The surface this nanobody covers on its target, a DUF484 family protein from Betaproteobacteria, is made of helices, a short stretch of strand and neighboring loops, mixing nonpolar and charged side chains.

Target sequence: MDAKAVAEYLKQHPKFFEDYADVLAEIFVPHPHGGHAIPIAERQILTLRERNADLEGRLRELIANGRDNDAIGEKLHRSTLALFASPDLETTLAVLDHSLKEDFGVPDVAARLWGRVPERSYLPQLAATSSELREWADALAAPACGAEAPFESREWFDNGESLRSFAFLPLRTSHTFGVLALASGDPERYRAGIGTVYLVRLAELASMATARYLPPG

Starting nanobody: QVQLVESGGGLVQAGGSLRLSCAVSGRTSSVNIAGWFRQAPGKEREFVATISWSSRDKLYADSVKGRFTISRDTAKNMVFLQMNSLKIEDTALYYCAVRVIDIYSGGYVISVSDYWGQGTQVTVSS

This is the structural model for those sequences.
């Protein structure tokens, strides 16, 4: 008779412990943390207390994660409404910068737009970009995080030499028409391999908000 | 309520250099873009250069690219235009301008205001 068969029998015959209470009283098991043997009922209480503590810890973690997700969702919602209210490309870029800095706590932001834009635009974000940078951005499947600022992009920032991590968000519809760069002096803020789900949503929002002011095409 | 005062204009020979300065005073915390524009007699005002207040990104008109350099000092609230290799066709009244974008109520209220200086004359002689 193996231990699995005994365990299955006992599970299927709970009355066994009523009929053989004297056997139950004689069974002693090791204490979970060492020391003297204890009655099986006391061992059960210790085990249940440990499970309860573990479950409470996991519940607190899930609640904390849920609060973090709600906060991000609220920031995205506010940004969406503000960008929807913006009447032109320049104001849209200013609102996007404001939201990133004030709501998302992004310390450094830069952007470049290329392709067909409205004539007579004076926006510094229209400054020339290298073909290598534009090709690299077009090849991105998702926002890119890392320690390096590719090509000329470190020069877009006043404090570029002090920046230690970057996130590059392609601005695209059917084609890539720009890039949004987020940067931090903290190497962990946008380290390679960090979770990027909110950056994907932010890239989509920024793309749609700016694309509505571009010629079709 | 932003005030702009240009200086540094004058008479210069072709091929020479001038440096224009613009002092920005008043409520400067919401300056978004600063720039230089120029107007020659009998012509429309034209864009020369702009610079972002937050990122130092710059844009130049094709006619001045490689010869002019815009810069700013946000601590002193100054905007500069370094003009090199000046040509007779650069003769104009040069205006400093800023665009202020105020964002309120979490982004729902947006106020855009443009402020201009009175201009400083640049005359290039042969």
């Amino acid at each position: 008779m193996d231990a699995k068969a005994v365990a299955e029998y006992l599970k299927q015959h709970p009355k066994f412990f009523e009929d053989y209470a004297d056997v139950l009283a004689e069974i002693f098991v090791p204490h979970p943390h060492g020391g003297h043997a204890i009655p099986i009922a006391e061992r059960q209480i210790l085990t249940l207390r440990e499970r309860n503590a573990d479950l409470e810890g996991r519940l607190r973690e899930l609640i904390a994660n849920g609060r973090d997700n709600d906060a991000i969702g609220e920031k995205l919602h506010r940004s969406t409404l503000a960008l929807f209210a913006s009447p032109d490309l320049e104001t849209t870029l200013a609102v996007l910068d404001h939201s990133l800095k004030e709501d998302f706590g992004v310390p450094d932001v830069a952007a470049r737009l290329w392709g067909r834009v409205p004539e007579r635009s004076y926006l510094p974000q229209l400054a020339a970009t290298s073909s290598e940078l534009r090709e690299w951005a077009d090849a991105l499947a998702a926002p890119a995080c890392g320690a390096e600022a590719p090509f000329e992009s470190r020069e877009w920032f006043d404090n570029g030499e002090s920046l230690r991590s970057f996130a590059f968000l392609p601005l695209r519809t059917s084609h890539t028409f720009g890039v949004l760069a987020l940067a931090s002096g903290d190497p962990e803020r946008y380290r390679a391999g960090i979770g990027t789900v909110y950056l994907v949503r932010l890239a989509e929002l920024a793309s749609m908000a700016t694309a509505r002011y571009l010629p079709p095409g | 309520q932003v005030q702009l005062v240009e200086s540094g204009g004058g008479l210069v020979q072709a091929g020479g250099s001038l440096r224009l300065s613009c002092a920005v005073s008043g409520r400067t915390s919401s300056v978004n873009i600063a720039g230089w524009f120029r107007q020659a007699p009998g012509k429309e005002r034209e864009f020369v250069a702009t610079i972002s207040w937050s990122s130092r990104d710059k844009l130049y008109a094709d006619s001045v690219k490689g010869r002019f350099t815009i810069s700013r000092d946000t601590a002193k609230n100054m905007v500069f235009l370094q003009m090199n290799s000046l040509k007779i066709e650069d003769t104009a009244l040069y205006y400093c301008a800023v665009r202020v974008i105020d964002i309120y109520s979490g982004g729902y209220v947006i106020s855009v205001s443009d402020y201009w200086g009175q201009g400083t004359q640049v005359t290039v002689s042969s």

Residues are numbered sequentially along each chain, not by an antibody scheme. All structures and outcomes here are computed rather than measured, so real binding may differ. Each round edits the nanobody and compares the result with the baseline, the best design so far.

In CDR3, I103 rests against the target's helical residues A94, V95 and H98. What does I103->S do? Predicted binding is about the same, so the baseline stands. Serine keeps only H98, and the binder loses contacts with target E90 while gaining hydrogen bonds to K101 and R78. These changes may offset each other.

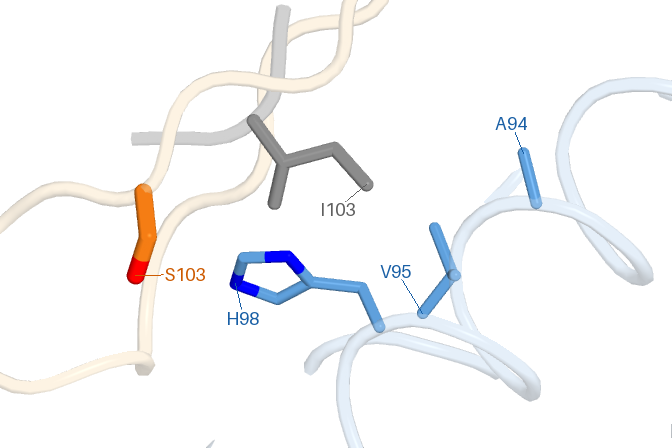
I103->S beside target A94, V95 and H98, with the old side chain gray, the new one orange and target residues blue. Throughout, dashed lines are the polar contacts of just the one model drawn; the text follows the consensus of the predictions, so the two can differ.

How does the design respond to I51->V, at a CDR2 residue that only grazes target P124? The modelled interaction holds steady, and the edit is not kept. Valine grazes the same proline, so the missing methyl group probably had little to do at the interface.

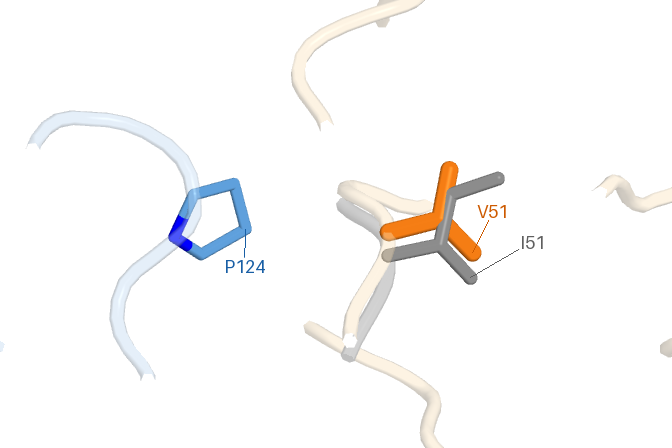
I51->V near target P124.

Y108 of CDR3 lies against the target's helical L81 and A82. What follows from Y108->S? Binding is predicted to be much as before, leaving the baseline in place. Serine hardly reaches A82, and binder V109 takes over from I110 against target T91. The aromatic ring appears dispensable, perhaps because the loop can adjust.

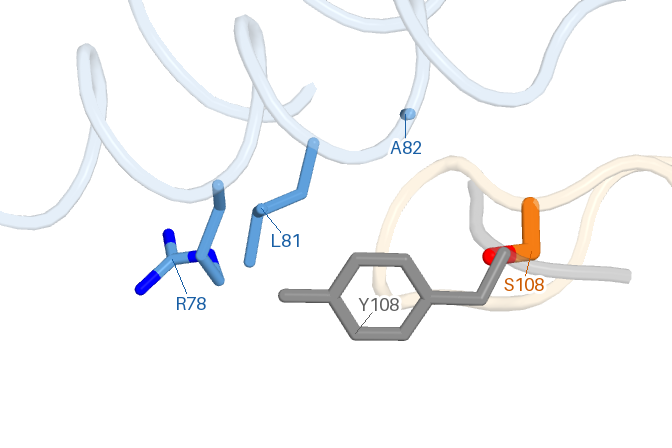
Y108->S with target R78, L81 and A82.

What about K58->N, where the CDR2 lysine just brushes target P124 and A127? There is no real change in predicted binding, and lysine stays. Asparagine brushes the same residues, suggesting that the positive charge contributes little here.

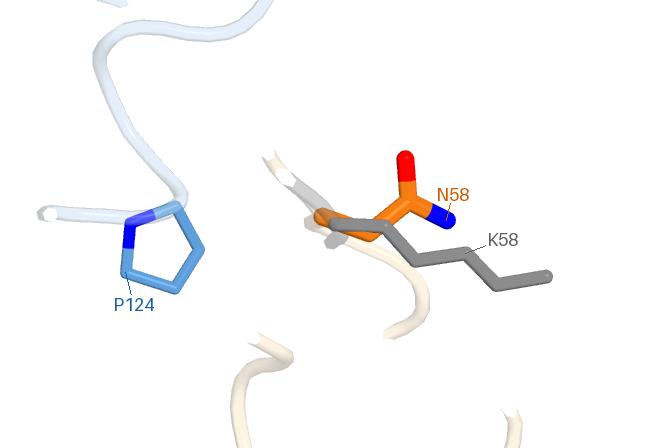
K58->N near target P124.

N32 in CDR1 forms a hydrogen bond with target E90. How does N32->E fare? The modelled interaction is about as strong as before, and the edit is set aside. Glutamate gives up that bond and leans on target A94, while CDR3 contacts shift. Its length may let it keep its charge away from E90.

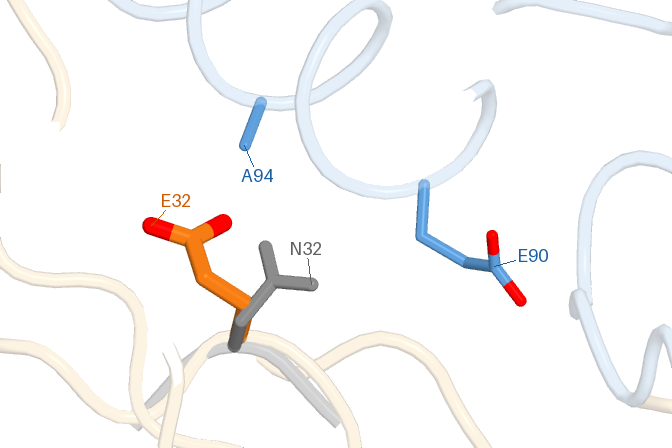
N32->E with target E90 and A94.

I110 in CDR3 contacts target S86, T91 and V95. What comes of I110->T? The edit is predicted to improve binding and joins the baseline. Threonine has no lasting target contact and binder N32 loses its bond to E90, while binder Y108 gains target A85. A smaller, more polar residue may let the loop settle better, though the contacts alone do not explain the gain.

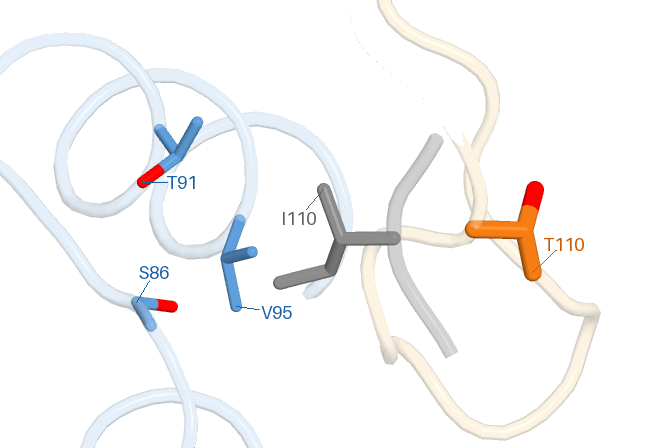
I110->T with target S86, T91 and V95.

What happens with I103->K, replacing the CDR3 isoleucine that sits on target A94, V95 and H98? The modelled interaction gets much weaker, so isoleucine remains. Lysine hydrogen-bonds to H98 but leaves A94 and V95, and binder Y108 loses A85. Serine gave up A94 and V95 without penalty on the earlier baseline, so the likelier problem is a long, positively charged side chain at this partly nonpolar patch.

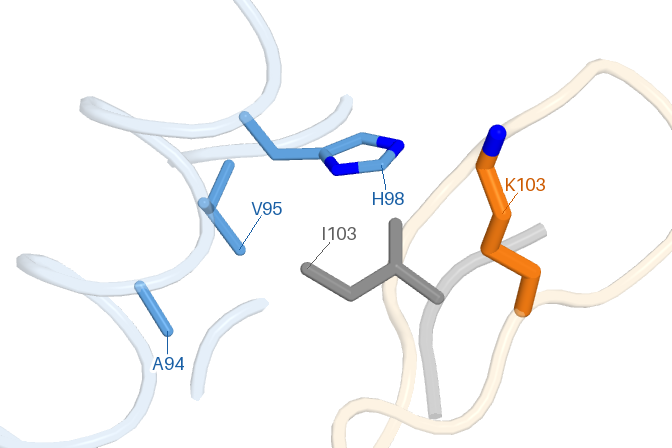
I103->K with target A94, V95 and H98.

R56 in CDR2 lies on target F157 and D158, makes a salt bridge with D158, and hydrogen-bonds to the backbones of W156 and D158. What is the effect of R56->G? The modelled interaction gets stronger, and glycine is carried forward. It scarcely meets D158, but its neighbors engage: binder S54 hydrogen-bonds to target K101, S55 bonds backbone to backbone with D158, and D57 rests on W156. Glycine's small size and flexibility plausibly let the whole loop seat better.

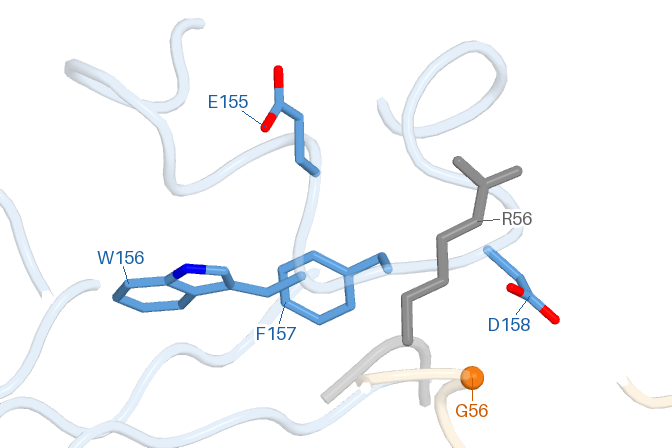
R56->G beside target E155, W156, F157 and D158.

CDR2's L59 nestles against target Y122, L123 and A127. Does L59->I make a difference? It is predicted to improve binding, and the baseline adopts it. Isoleucine keeps those partners and adds P124, although binder I101 slips off target E90. Branching closer to the backbone seems to suit the shape of this nonpolar loop.

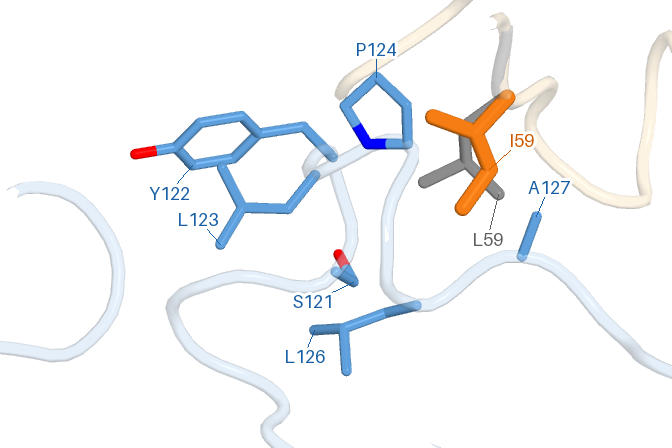
L59->I against target S121, Y122, L123, P124, L126 and A127.

N32 in CDR1 now makes only glancing contact with target E90 and A94. Where does N32->D lead? It is predicted to impair binding severely and is dropped. Aspartate just skims A94, and binder I33 loses target Y122. Glutamate was tolerated on an earlier baseline, so charge alone is an incomplete explanation; the shorter aspartate may be less able to steer its charge clear of E90.

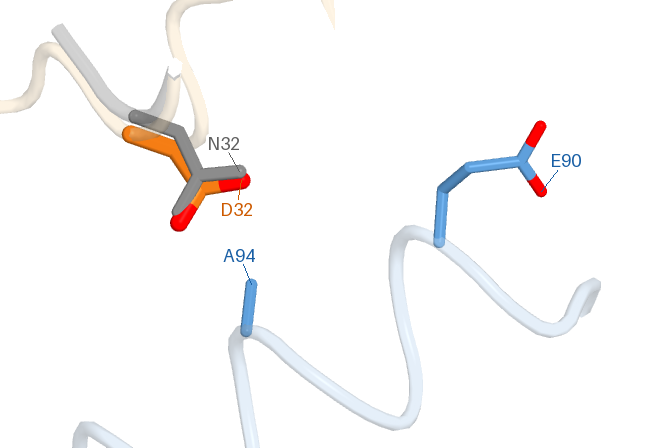
N32->D with target E90 and A94.

D57 in CDR2 forms a salt bridge with R112 on a target strand and touches P124 and W156. How does D57->Y turn out? Predicted binding is far weaker, and aspartate stays. The variant has no reliable modelled placement, so new contacts cannot be described. Tyrosine probably costs the charge pairing and crowds the site.

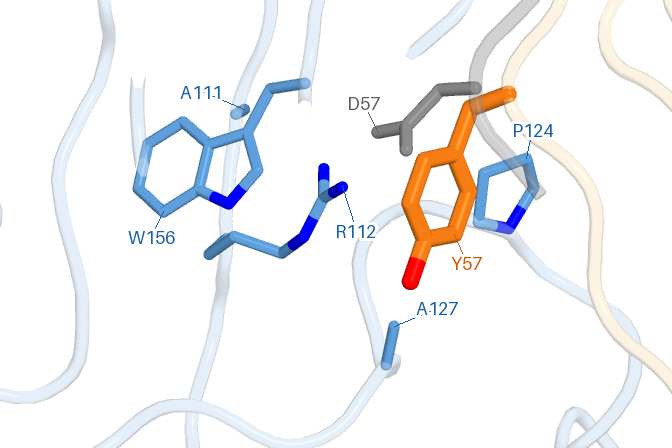
D57->Y with target A111, R112, P124, A127 and W156.

What does S54->Y do to the design, given that this CDR2 serine hydrogen-bonds to target K101? The modelled interaction weakens sharply, and the baseline is unchanged. How the variant would sit on the target is uncertain. Both residues carry a hydroxyl, but tyrosine holds it at the end of a large ring that may not fit beside the helix.

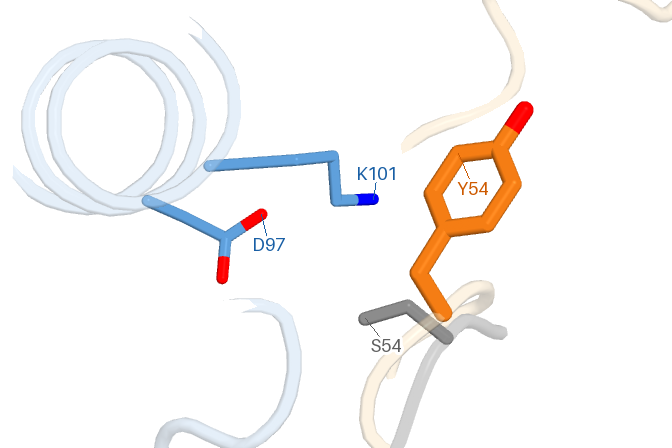
S54->Y near target D97 and K101.

R99 in CDR3 makes a salt bridge with target E90 and a hydrogen bond to Y122, while lying near the like-charged R120. What results from R99->F? A large loss of binding is predicted, so arginine is retained. No trustworthy arrangement of the complex emerges. Phenylalanine can form neither polar link, which likely outweighs any relief of repulsion from R120.

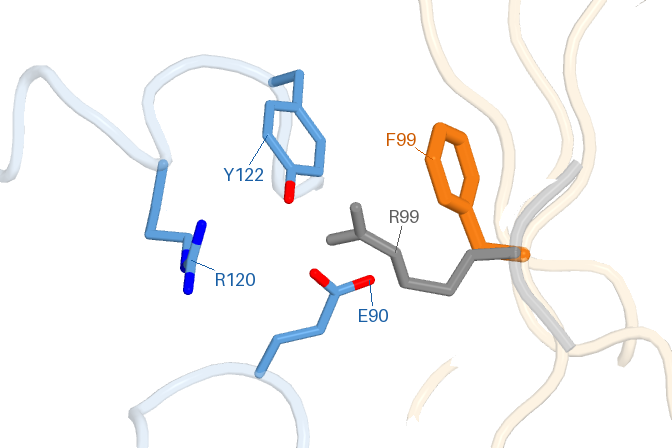
R99->F, with the variant laid onto the earlier design's pose, beside target E90, R120 and Y122.

G56 in CDR2 is only lightly in touch with target D158. What does G56->R bring on the present baseline? It is predicted to impair binding, and glycine stays. Arginine regains F157 and the salt bridge to D158, but binder S54, S55 and D57 lose their links to K101, D158 and W156 respectively. This mirrors the earlier round and suggests that arginine's contacts come at its neighbors' expense.

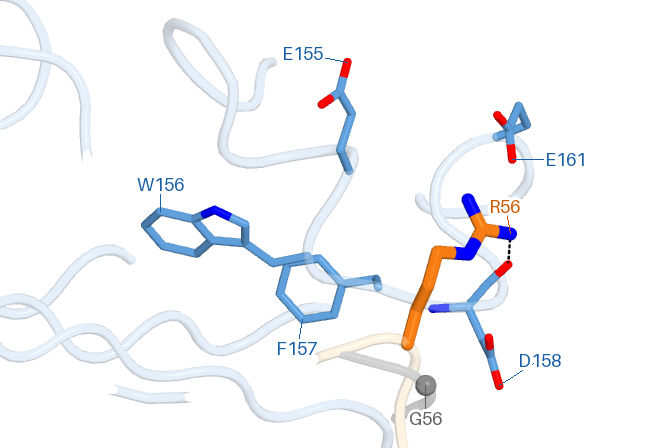
G56->R beside target E155, W156, F157, D158 and E161.

The best design carries I110->T + R56->G + L59->I. It is predicted to bind far better than the starting nanobody, with a confidently modelled interface.

Final nanobody: QVQLVESGGGLVQAGGSLRLSCAVSGRTSSVNIAGWFRQAPGKEREFVATISWSSGDKIYADSVKGRFTISRDTAKNMVFLQMNSLKIEDTALYYCAVRVIDIYSGGYVTSVSDYWGQGTQVTVSS

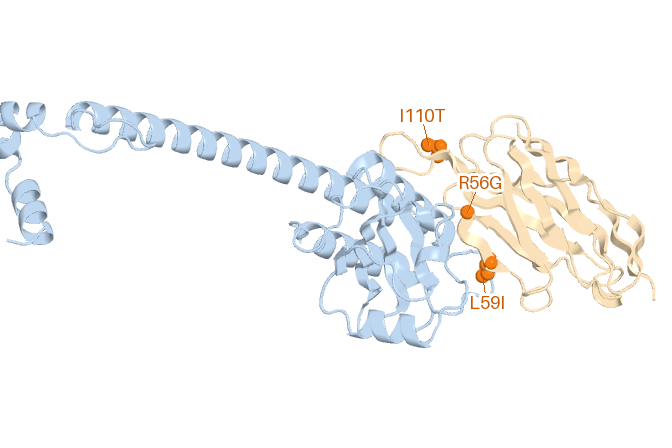
The whole final complex, with the target pale blue, the binder pale orange and side chains that differ from the start as orange spheres.

For this target, the predictions favor nonpolar cover of its Y122, L123 and P124 loop, supplied by binder I33, F47 and I59, with isoleucine preferred over leucine at 59. Around it they favor complementary charges: binder D57 with target R112, R99 with E90, and the untested R72 with D158. CDR2 does best with a small hydrogen-bonding serine at 54 and glycine at 56, and CDR3 with threonine rather than isoleucine at 110. Binder positions 51, 58 and 108 tolerate the smaller residues tried, as does 103. The predictions argue against aromatic rings at binder 54, 57 and 99, lysine at 103, aspartate at 32, and arginine at 56 despite its salt bridge.